Shaping a nanobody against a Knr4/Smi1-like protein

The target is a Knr4/Smi1-like domain-containing protein from Corynebacterium, possibly just one domain of it.

Target sequence: MTIMNEIPEWLTLVSVEAGKRLGLPGPLVFPPELVTLAVEGIELIELEPSWTSDFPLPEFGFLAADMVDFYDDYEFSEWIPGAWPLALDGGGGFFCLDLRAANADGEIPVVWVHASNLGWGDDEAVRVAASLADLLSPSK

Starting binder, a 114-residue nanobody: QVQLVETGGGLVQPGGSLRLSCTASGFNFKIYAMTWYRQAPGKQRELVAVIDGDGDDTNYTDSVRGRFTISRDNTKNMVYLQMNSLKPEDTAVYYCNVYAGLSWGQGTQVTVSS

The predicted pose of the binder on its target:
Amino acid sequence: MTIMNEIPEWLTLVSVEAGKRLGLPGPLVFPPELVTLAVEGIELIELEPSWTSDFPLPEFGFLAADMVDFYDDYEFSEWIPGAWPLALDGGGGFFCLDLRAANADGEIPVVWVHASNLGWGDDEAVRVAASLADLLSPSK
Amino acid sequence: QVQLVETGGGLVQPGGSLRLSCTASGFNFKIYAMTWYRQAPGKQRELVAVIDGDGDDTNYTDSVRGRFTISRDNTKNMVYLQMNSLKPEDTAVYYCNVYAGLSWGQGTQVTVSS
């Protein structure tokens, strides 16, 4: 196993492209835990099932460089504005950052939403963690 | 073009009040959580307050809770920070920003002298 200190070029490009698509004042600032996944080349994490009973499979299938393509292809800007997709759950759902909010520590909530039901309604996106750190939690 | 312009800083005595304003343009202001940060001389920039996109939820660092109030007016693309009961340790340059996609303006200096 190798620890890389350098940010991959693809992550820098995704950060810039995400900022443009989201209409942010600058590049999207990803949580440190996502940066770690990118630096270490981690593609799949098994999640603790206790985080939610709504997940068909307890996994975080990191989209990595494909985040931008999924954002565009599923038309996130129209159906779930302010969400940024991070991962697939292995069962047709997305884990996303909810950029409409942040907590007192500046952490951005993570929501889950089914790919066929994008939206912010009560029966659409569901908050599943206060942050990506909480979703990926120390039980790992 | 994205712009974040902070105003309202100044010199004030301990126990005094100031209201900071932030004018935002060139981005999707209404959707995103907005923040105030501050940076005191020789210290790292720190988060002070957060308000969600529709203004319903606010959060504060412990050192300002109960003294500072963040608010927003989405019709004017404005964010405010009402600062009451000011202390010398509140002396800093204050910046507004979108938490998720940071772009730094010049900030506004607040000086609390005693």

The site is mostly loops, spanning target residues Leu22 to Val29, Pro81 and Gly82, and much of Leu99 to Ile108. Numbering is sequential along each chain, rather than by an antibody scheme. All structures and outcomes come from computation, with nothing measured in a laboratory. Each round makes swaps in the baseline, the best binder so far.

Problem 1. Binder Asn59, in CDR2, hydrogen-bonds to the target's Ala102 backbone and touches its Asn103 and Ala104. What happens to binding with Asn59Ile?

Solution. Predicted binding falls sharply, and no reliable complex emerges. Isoleucine's side chain cannot hydrogen-bond, and its branching may fit poorly.

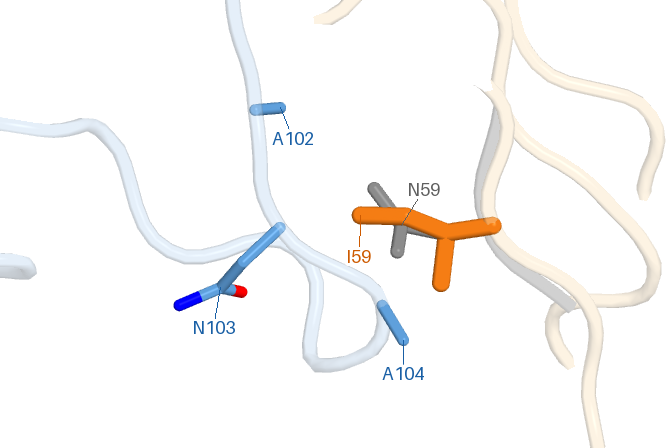
Asn59Ile, with the old side chain gray, the new one orange, and target Ala102, Asn103 and Ala104 blue. Only one of the repeated predictions is pictured each time, with dashes for its possible hydrogen bonds; the text goes by what most predictions agree on, which may be fewer bonds.

Problem 2. Binder Gly101, in CDR3, shares a backbone hydrogen bond with target Gly26. What verdict would you give Gly101Pro?

Solution. Strongly unfavourable in the prediction, with no dependable placement. Proline lacks an amide hydrogen and stiffens the backbone, probably disrupting this pairing.

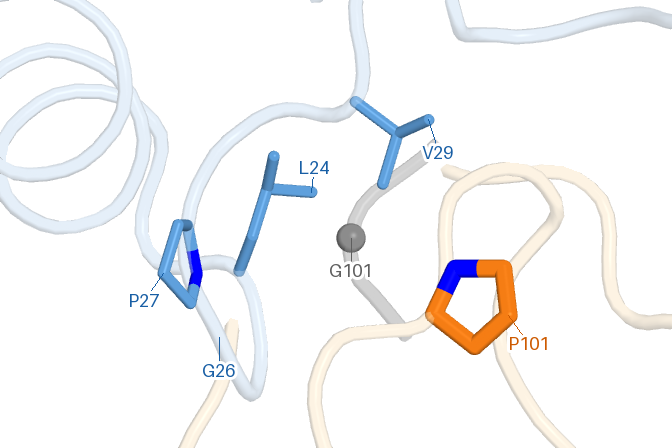
Gly101Pro overlaid on the baseline pose, with target Leu24, Gly26, Pro27 and Val29.

Problem 3. In CDR1, Phe27 rests against target Pro25, and Ile31 against target Pro81. Would Phe27Lys + Ile31Leu make the complex more or less stable?

Solution. Less stable, as modelled. Lys27 finds no lasting partner, Leu31 touches target Pro81, Gly82 and Arg100, and binder Asn28 loses its bond to target Gly23. Either swap could be responsible.

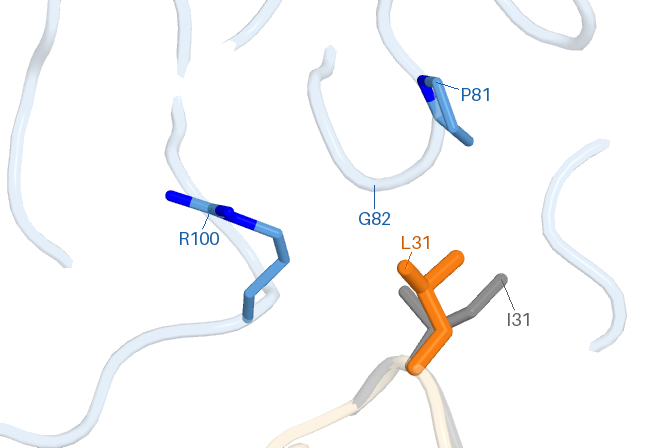
Ile31Leu with target Pro81, Gly82 and Arg100.

Problem 4. Does Ile31Asp, at that same contact with target Pro81, strengthen the binder's hold?

Solution. No, predicted binding is far weaker, and the pose becomes uncertain. A charge is probably costly against the nonpolar proline ring.

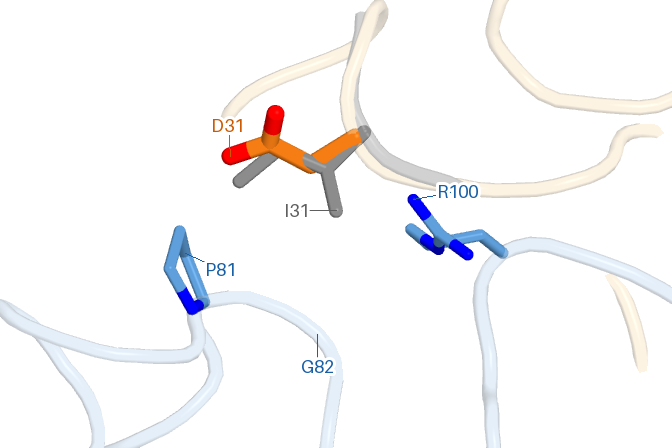
Ile31Asp overlaid on the baseline pose, with target Pro81, Gly82 and Arg100.

Problem 5. Binder Tyr99, in CDR3, touches target Ala102, Gly106 and Ile108, hydrogen-bonding to Gly106's backbone, while binder Asn59 bonds to target Ala102. What follows from Asn59Met + Tyr99Phe?

Solution. Computed binding decreases. Both replacements keep their packing, and Phe99 adds target Glu107, but both hydrogen bonds vanish. Either loss might matter.

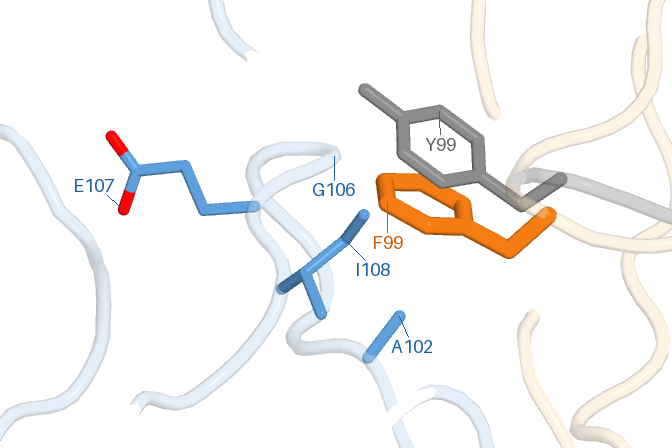
Tyr99Phe with target Ala102, Gly106, Glu107 and Ile108.

Problem 6. How would you judge Asn59Arg, replacing the amide beside target Ala102 to Ala104?

Solution. Very unfavourable for predicted binding, with no convincing pose. Arginine can donate hydrogen bonds, but its length and charge may not suit this loop.

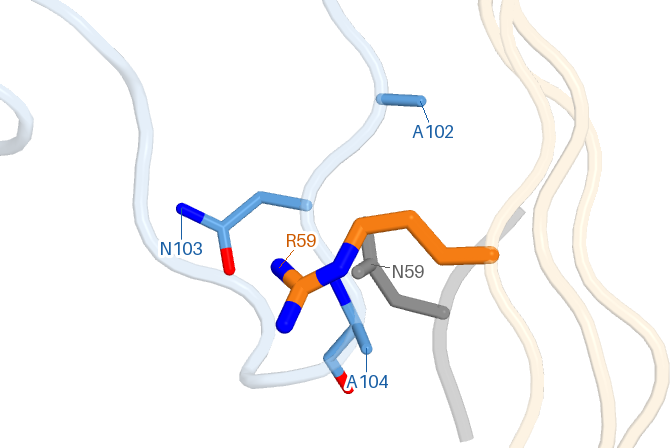
Asn59Arg with target Ala102, Asn103 and Ala104.

Problem 7. Binder Leu102, in CDR3, only grazes target Gly26, Pro27 and Val29. Would Leu102Asn raise or lower the complex's stability?

Solution. Modelled stability drops. Asn102 touches target Val29 and binder Tyr99 gains a bond to target Glu107, but binder Phe27 and Asn28 lose their contacts. The swap may shift how CDR1 sits.

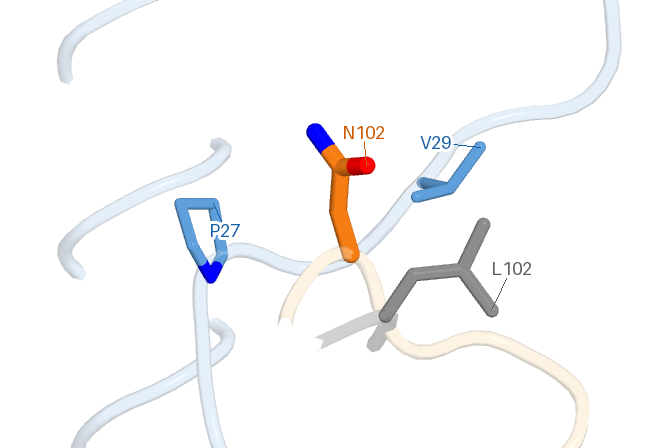
Leu102Asn with target Pro27 and Val29.

Problem 8. Binder Phe27 and CDR3's Val98 both lean on target Pro25. Does Phe27Leu + Val98Met tighten the grip?

Solution. No, expected binding is much weaker, with no trustworthy pose. Both replacements are hydrophobic, so shape may matter, though their effects cannot be separated.

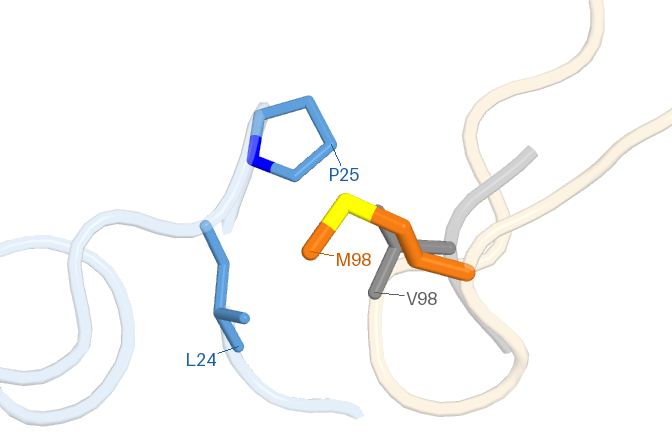
Val98Met with target Leu24 and Pro25.

Problem 9. CDR1's Asn28 hydrogen-bonds to the target backbone at Leu22 and Gly23, and CDR2's Gly53 pairs backbones with target Arg100. What does Asn28His + Gly53Arg do to binding?

Solution. Predicted binding drops steeply, leaving the placement unresolved. Arginine may crowd the close approach glycine allows, but histidine could also contribute.

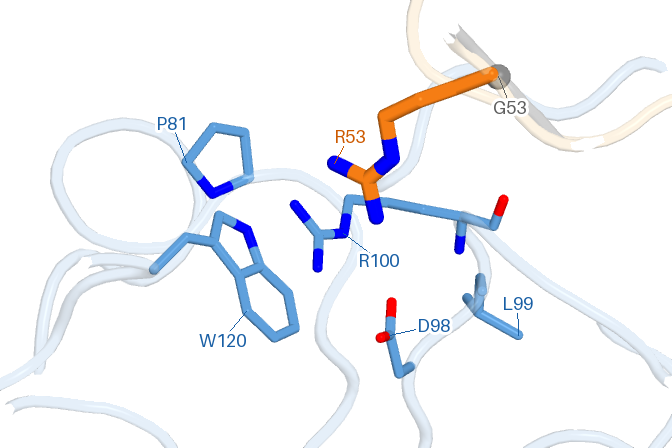
Gly53Arg overlaid on the baseline pose, with target Pro81, Asp98, Leu99, Arg100 and Trp120.

Problem 10. Binder Tyr99 bonds to target Gly106 and also touches target Ala102 and Ile108. What is your verdict on Tyr99Ala?

Solution. Favourable: predicted binding rises, and this becomes the baseline. Ala99 merely brushes the target, but binder Asp52, Val98 and Ala100 gain contacts with target Ala101, Leu24 and Ile108, respectively. Removing bulk may let the binder settle better, despite lost contacts from its Asn28 to target Gly23 and its Ala100 to target Leu99.

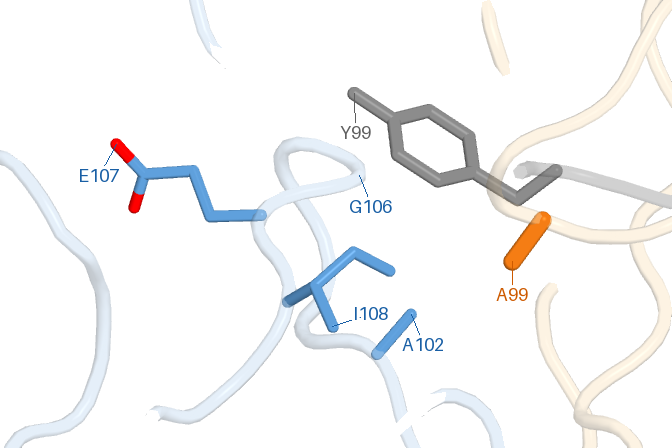
Tyr99Ala with target Ala102, Gly106, Glu107 and Ile108.

Problem 11. Binder Asn28 now has no persistent target contact. Would the complex be more or less stable with Asn28Thr?

Solution. About equally stable in the model, so the baseline stays. Thr28 hydrogen-bonds to the target's Gly23 backbone, apparently for little net gain.

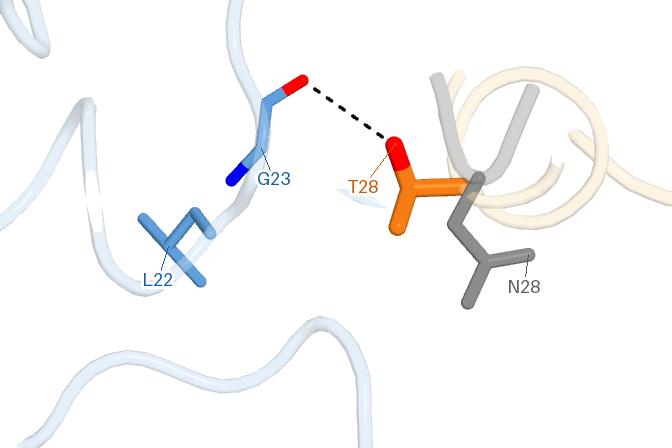
Asn28Thr with target Leu22 and Gly23.

Problem 12. CDR1's Ala33 pairs backbones with target Leu99 and touches target Ala101. Does Ala33Leu strengthen binding?

Solution. No, computed binding is far weaker, without a credible pose. The larger side chain probably forces the paired backbones apart.

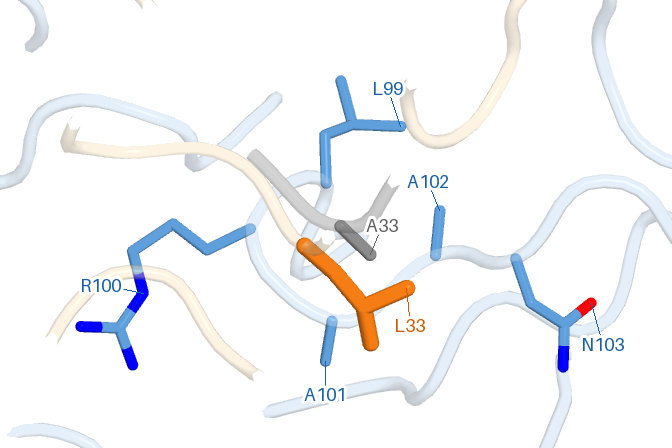
Ala33Leu with target Leu99 through Asn103.

Problem 13. Binder Ile31 still meets target Pro81. What happens with Ile31Leu alone?

Solution. Predicted binding decreases. Leu31 keeps that contact and adds target Gly82 and Arg100, but binder Val98 leaves target Leu24. Isoleucine's shape may seat the binder better.

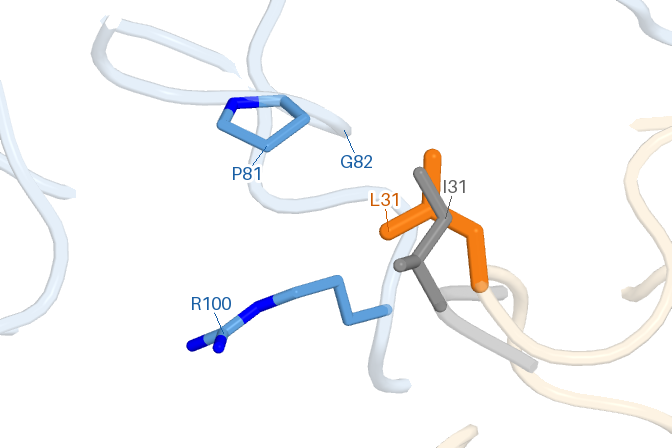
Ile31Leu with target Pro81, Gly82 and Arg100.

Problem 14. CDR2's Asp52 touches target Ala101, while CDR3's Ser103 now lacks a consistent partner. How would you rate Asp52Asn + Ser103Asn?

Solution. Favourable: modelled binding goes up, and both swaps join the baseline. Asn52 still touches target Ala101, while Asn103 rests on target Pro25 and hydrogen-bonds to its backbone. Binder Val98 and Ala100 lose their packing with target Leu24 and Ile108. The new bond, the removed charge or both could explain the gain.

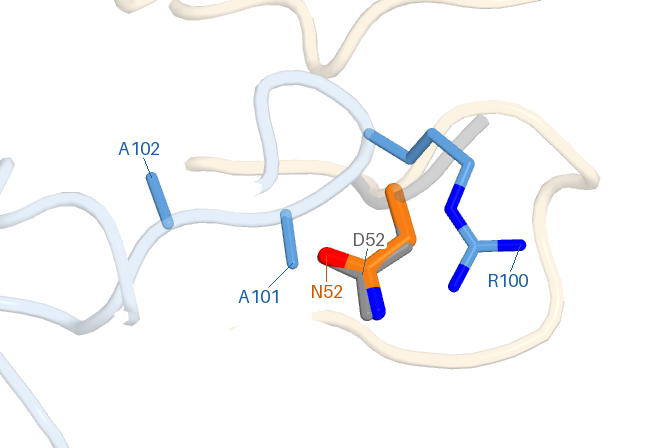
Asp52Asn with target Arg100, Ala101 and Ala102.

Problem 15. Binder Asn59 now touches target Asn103 and Ala104 without its earlier hydrogen bond. Would Asn59Ile leave this complex more or less stable?

Solution. Far less stable, by prediction. Ile59 keeps both contacts, binder Val50 loses target Ala102, and binder Ala100 regains target Ile108. These small changes do not explain so large a drop.

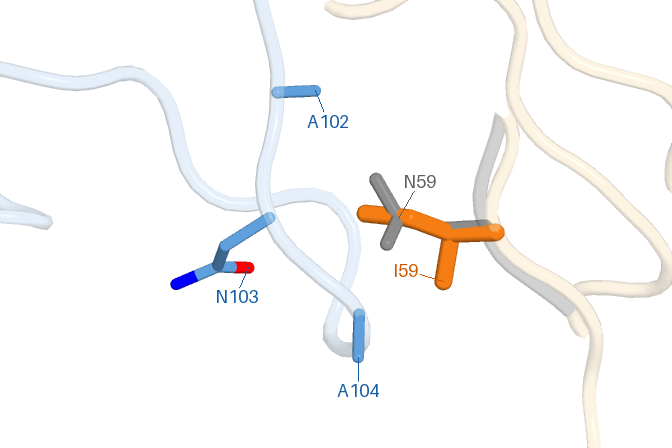
Asn59Ile with target Ala102, Asn103 and Ala104.

Problem 16. Binder Leu102 now pairs backbones with target Pro27 and touches target Val29. Does Leu102Gly improve the hold?

Solution. Yes, predicted binding strengthens, and the swap is kept. Gly102 retains the backbone bond, and binder Val98 and Ala100 regain target Leu24 and Ile108, although binder Asn103 loses its packing against target Pro25. Glycine's small size or flexibility may help CDR3 settle.

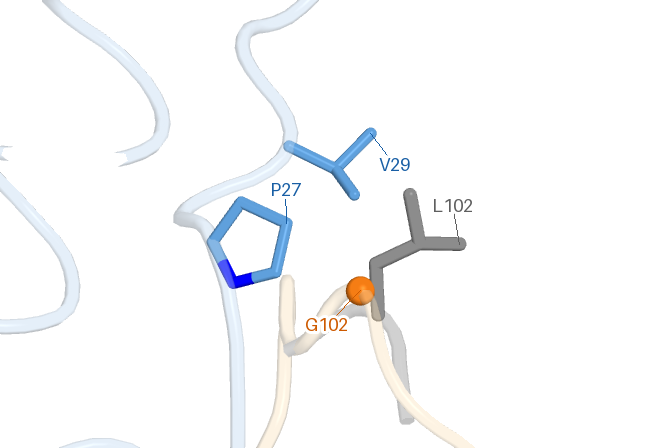
Leu102Gly with target Pro27 and Val29.

The best design carries Asp52Asn + Tyr99Ala + Leu102Gly + Ser103Asn. Its interface is confidently modelled and predicted to be far better than the starting one.

Final sequence: QVQLVETGGGLVQPGGSLRLSCTASGFNFKIYAMTWYRQAPGKQRELVAVINGDGDDTNYTDSVRGRFTISRDNTKNMVYLQMNSLKPEDTAVYYCNVAAGGNWGQGTQVTVSS

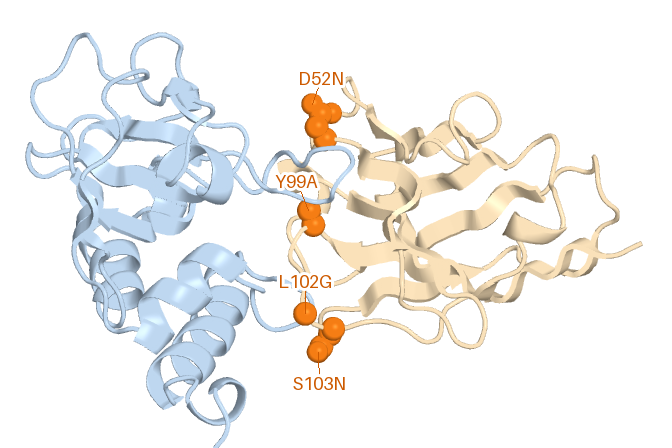
The whole final complex, with the target pale blue, the binder pale orange and side chains changed from the start as orange spheres.

The predictions favour a binder that lies close along the target's loop backbones. Binder Ala33, Gly53, Ala100 and Gly102 make backbone hydrogen bonds with target Leu99, Arg100, Val29 and Pro27, respectively. The side chains of binder Tyr32, Asn59 and Asn103 bond to the target backbone at Leu22, Ala102 and Pro25. Nonpolar packing comes from binder Ile31 on target Pro81, and binder Val2 and Val98 on target Leu24 and Pro25.

In the binder, they favour small residues at 33, 99 and 102, glycine at 101, isoleucine at 31 and asparagine at 59, with asparagines at 52 and 103 supported only as a pair. They disfavour leucine or aspartate at 31, bulk at 33, isoleucine or arginine at 59, proline at 101 and asparagine at 102. At this site, overall fit appears to matter more than extra contacts from any one side chain.